# Fitting a nanobody to the helices of an Hpt domain

A helical surface that mixes oily and polar side chains poses a double problem: a binder must cover the hydrophobic patch while offering hydrogen bonds to the polar groups it shields from water. Here that surface belonged to an Hpt domain-containing protein from Chloroflexota. Every structure and every gain, loss or tie described here was computed rather than measured.

Target: MTILDMNVFNNLKDSTGADFILELLSAFFEDAENQMEQMRTSMATQDVETFRRAAHSLKSNAATFGAMELSSLARELETMARNENLEAGNRLEDLKDAFEKVKIMLNELR

Starting nanobody: QVQLVESGGGLVQPGGSLRLSCAASGFTLDDYLMTWVRQAPGKGPEWIAVIQNSLPLIRTDSTKGRFTISRDNAKNTLYLQMTSLKPEDTALYYCAKVEPFSPQPLYRGPGTQVTVSS

Numbering is sequential along each chain, not by an antibody scheme. Initially, binder W47, V50, L57 and R59 surrounded target F20, while binder Q52 met the target's polar S60, N61 and T64. Each mutant was made from, and compared with, the running best. All swaps were in the binder.

## F101V

In CDR3, F101 rested against target V8 and M68. Valine left the ranking about level and was not kept. It lost M68, while binder P100 gained contacts that may have compensated.

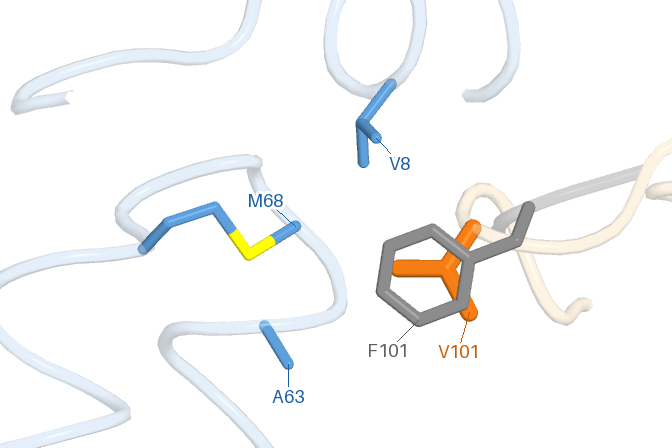
F101V near target V8, A63 and M68, with the old side chain gray, the new one orange and target residues blue. Only one of the repeated predictions is pictured each time, with dashes for its possible hydrogen bonds; the text follows the consensus of the predictions, so the two can differ.

## P100N

Neighboring P100 lay against target T64. With asparagine, the mutant ranked far lower. It could not be placed reliably on the target, so no contacts explained the drop.

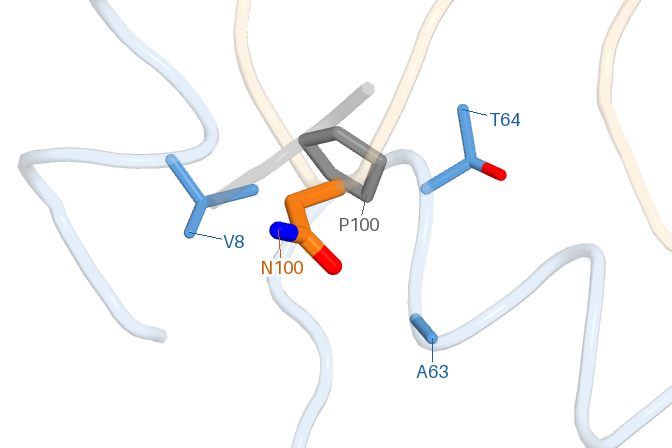
P100N laid onto the earlier pose, with target V8, A63 and T64.

## F101G

This swap removed the ring that touched target V8 and M68. The predicted effect was positive, making this the running best. G101 formed a backbone-to-backbone hydrogen bond with target A63, and the binder shifted, bringing its I58 against target F20, E23 and L24. The benefit may have come from repositioning in this particular sequence.

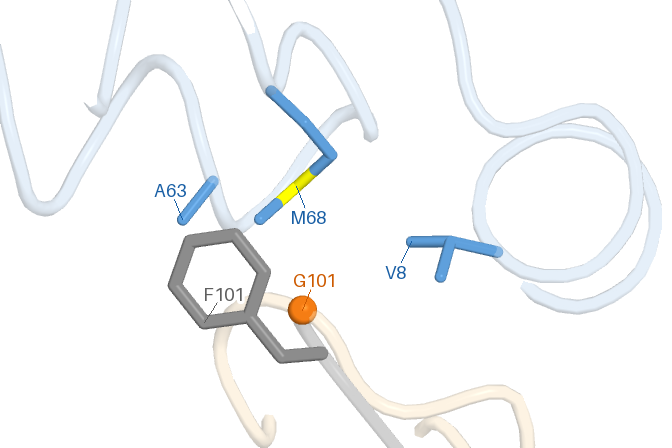
F101G with target V8, A63 and M68, the old binder laid onto the new pose.

## S54G

In CDR2, S54 hydrogen-bonded to target D31. Glycine made little difference and was not adopted. The bond vanished, and binder L57 replaced I58 on the hydrophobic patch. Perhaps that bond was worth little more than one to water.

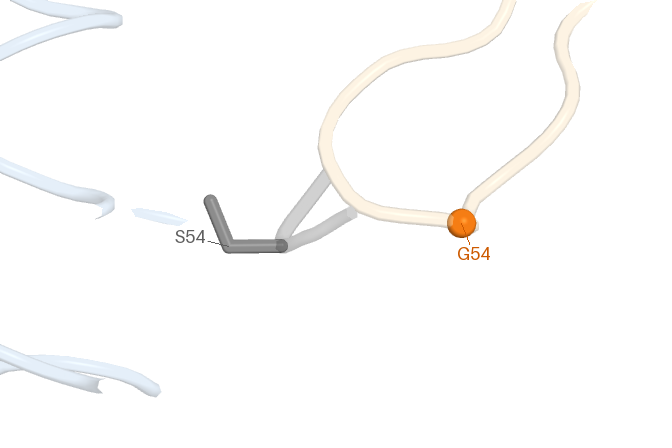
S54G, with the old binder laid onto the new pose.

## P105I

P105 of CDR3 touched target N11 and L12. The isoleucine mutant ranked lower. Its new side chain found no lasting contact, and binder L57 again replaced I58. Proline's rigid ring may have helped hold the loop against the helix.

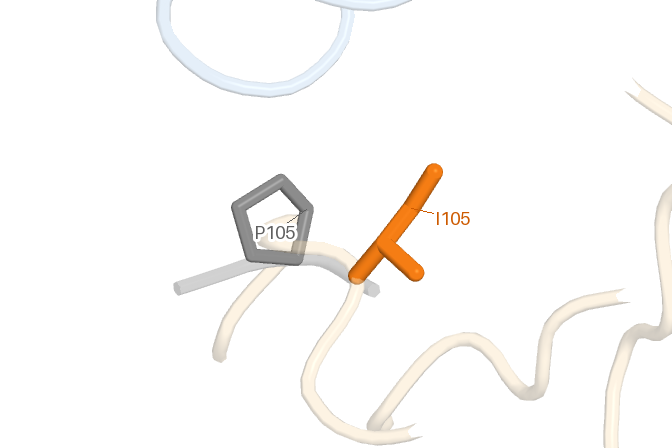
P105I, with the old binder laid onto the new pose.

## V98L

V98, in CDR3, sat against target T64. Leucine ranked higher and was carried forward. It kept that contact, while binder L33 gained contacts with target N61 and T64. The longer side chain probably improved local packing.

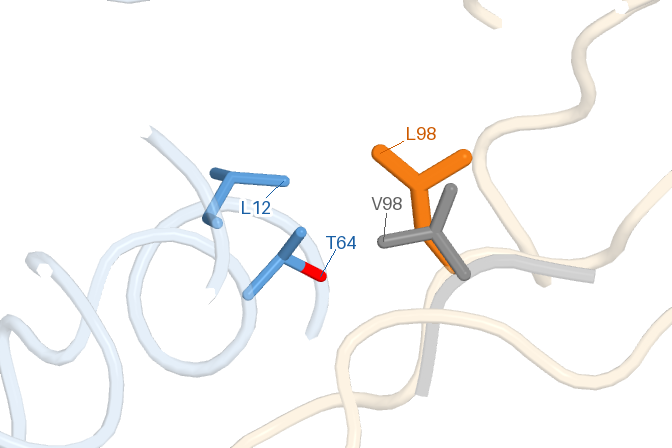
V98L with target L12 and T64.

## S54G/P56I/P100Q

S54 now hydrogen-bonded to target D31 and Q35, P56 in CDR2 had no consistent partner, and P100 touched target A63. Together the swaps had a positive predicted effect, and all entered the running best.

In a shifted pose, G54 only grazed its former partners and I56 stayed unengaged, but Q100 hydrogen-bonded to target T64. Binder Q52 also gained bonds to target N61 and T64. Better polar pairing was a plausible cause, though no single swap could be credited.

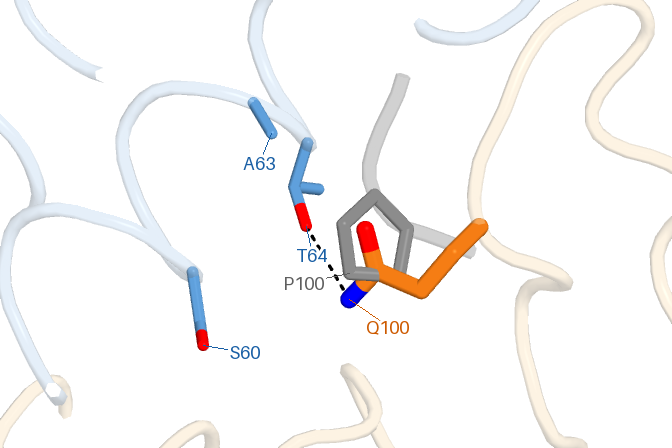
P100Q with target S60, A63 and T64.

## D31N/G54A/R59L

Binder D31, in CDR1, hydrogen-bonded to target H56 and touched S60. G54 skimmed target D31 and Q35, and R59 of CDR2 leaned on target F20. This mutant ranked far lower. No dependable arrangement of the complex emerged, leaving the responsible swap unknown.

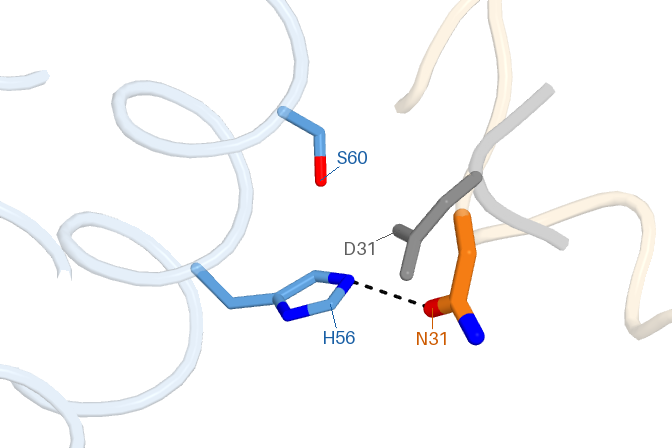
Binder D31N with target H56 and S60.

## V50I

V50 of CDR2 nestled against target F20 and L24. Isoleucine had a strongly negative predicted effect. It touched the same residues, but binder D31 lost target H56, and the backbone of binder Q52 lost its bond to target N61. Extra bulk in a snug spot may have disturbed the wider interface.

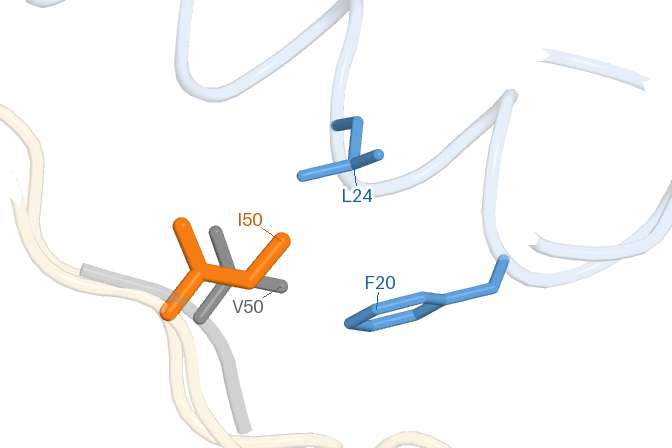
V50I with target F20 and L24.

## L33N

In CDR1, L33 contacted target T64. Asparagine sent the ranking far lower. It hydrogen-bonded to target N61, but the pose moved, again breaking the binder's D31 bond and Q52 backbone bond. The new polar contact apparently could not replace leucine's packing.

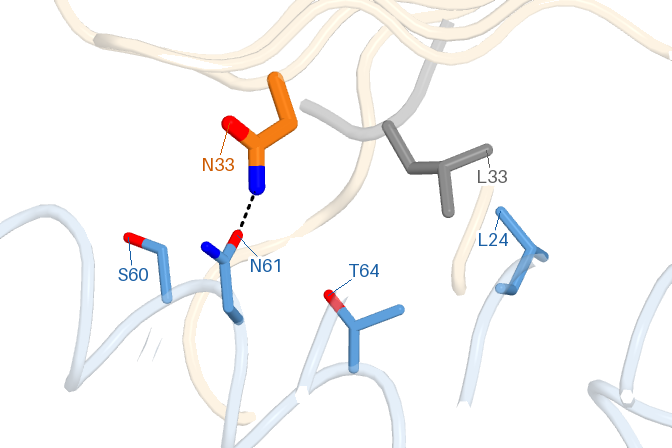
L33N with target L24, S60, N61 and T64.

## Q52L

Q52 of CDR2 both touched and hydrogen-bonded to target N61 and T64. The predicted effect of leucine was large and negative. It retained only packing against N61. Lacking an amide, it probably left polar target groups covered but unpaired.

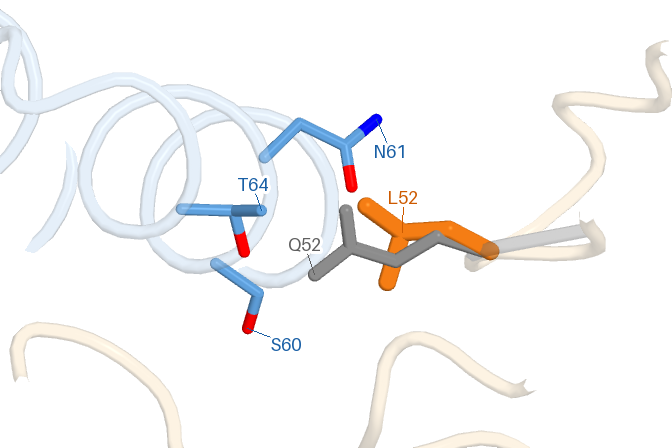
Q52L with target S60, N61 and T64.

## D31T/L55I/P103Y

Binder D31 engaged target H56 and S60; L55 of CDR2 covered target A27, F28, D31 and F65; and P103 of CDR3 brushed target N11. The mutant ranked about level, so the running best stood. T31 preserved the H56 bond, I55 exchanged target F65 for N61, and Y103's backbone bonded to N11. Binder Q52 lost its bonds to N61, so gains and losses may have cancelled.

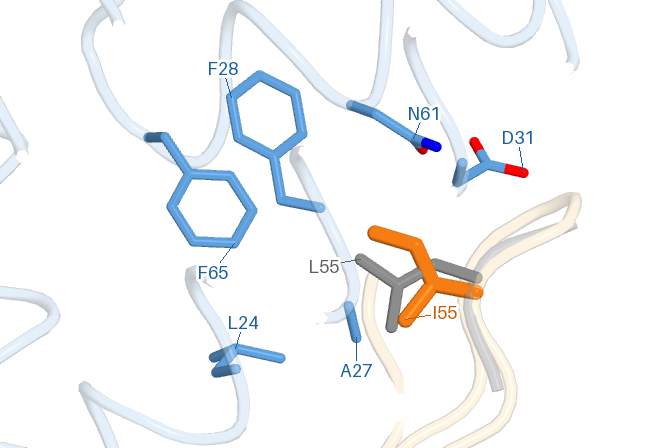
L55I with target L24, A27, F28, D31, N61 and F65.

## G101L

By now G101 had no persistent contact with the target. Leucine was neutral and was not kept. It found no partner either, suggesting that this position lay outside the core interface.

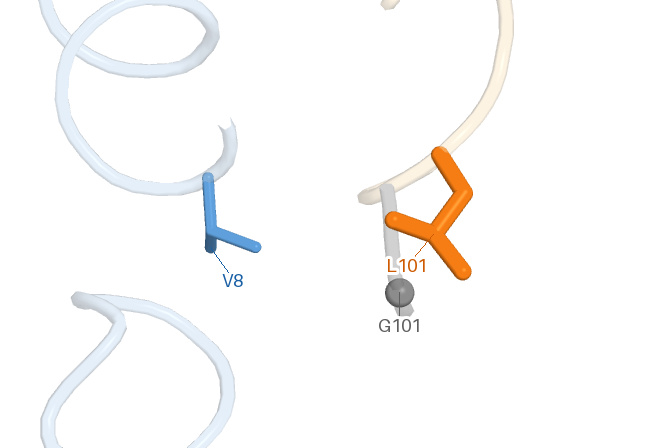
G101L with target V8, the old binder laid onto the new pose.

## D31N/N53L/L57R

Binder D31 met target H56 and S60. In CDR2, N53 touched target S57 and bonded to N61, while L57 covered target F20, E23 and L24. The combination ranked much lower.

N31 bonded to H56 through its backbone, L53 touched target R53 and S57 without the N61 bond, and R57 left F20 for target A27. Binder Q52 also lost bonds. Poorer polar pairing or a charge beside the oily patch could have been responsible.

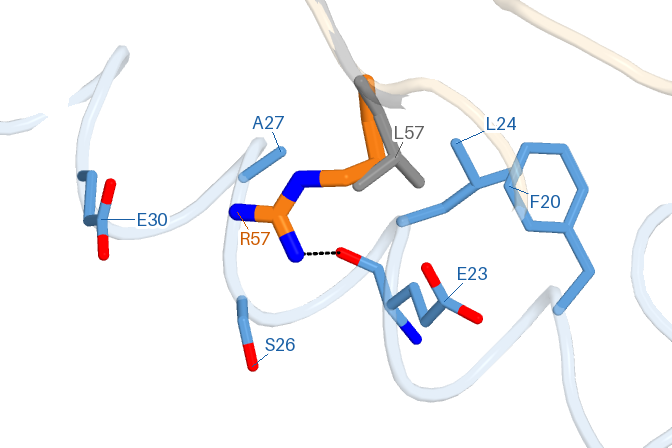
L57R with target F20, E23, L24, S26, A27 and E30.

## G101F

This swap restored the original ring at the unengaged G101. The ranking hardly moved, and glycine stayed. Phenylalanine regained target V8 and M68, suggesting that those contacts added little and that glycine's earlier advantage depended on its surroundings.

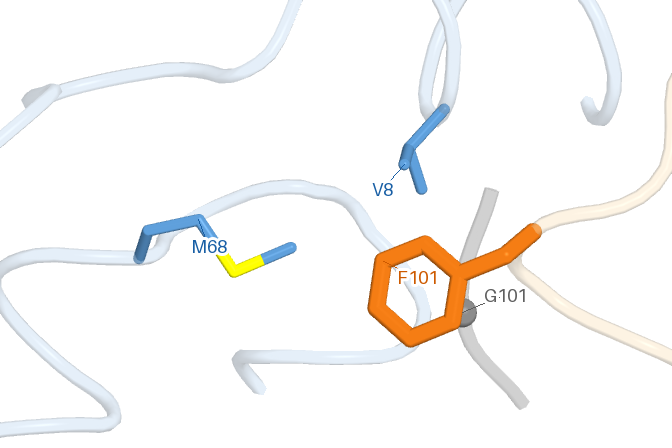
G101F with target V8 and M68.

## L55W/R59K/Q104T

L55 lay across target A27, F28, D31 and F65, R59 touched target F20, and Q104 of CDR3 had no regular partner. The predicted effect was neutral, leaving the running best unchanged. In a shifted pose, W55 lost F28 and F65 but hydrogen-bonded to target D31, K59 kept F20, and T104 stayed free. New packing elsewhere may have offset bonds lost by binder Q52.

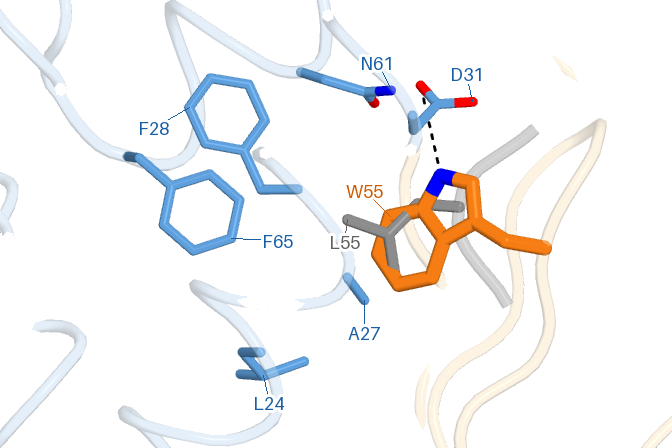
L55W with target L24, A27, F28, D31, N61 and F65.

## What this target wants

The overall best carried S54G/P56I/V98L/P100Q/F101G. It ranked far higher than the start, with a confidently predicted interface.

Final nanobody: QVQLVESGGGLVQPGGSLRLSCAASGFTLDDYLMTWVRQAPGKGPEWIAVIQNGLILIRTDSTKGRFTISRDNAKNTLYLQMTSLKPEDTALYYCAKLEQGSPQPLYRGPGTQVTVSS

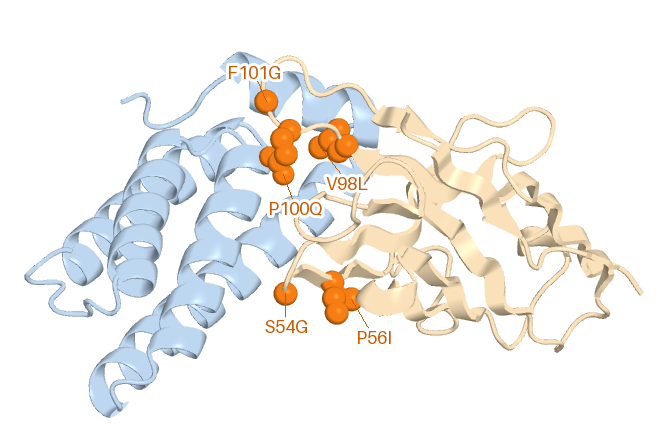
The final complex, with the target pale blue, the binder pale orange and side chains that differ from the start as orange spheres.

The predictions favor a fitted hydrophobic cover beside a hydrogen-bonding center. Binder W47, V50, L57 and R59 enclose target F20, although W47 was never varied. Binder L55 covers target A27, F28 and F65, and leucine is preferred to valine at binder position 98, which ends up against target L12.

At the polar center, the predictions favor amides: binder Q52, N53 and Q100 pair with target N61 or T64, with the clearest evidence for Q52. Alongside them, they favor leucine at binder position 33 and a hydrogen-bonding partner for target H56 at position 31.

Binder positions 54 and 101 appear more forgiving. The predictions argue against enlarging V50 to isoleucine, making L33 polar, removing Q52's amide, or introducing P100N or P105I. They also disfavor D31N/G54A/R59L and D31N/N53L/L57R, though their shared D31N was never tested alone.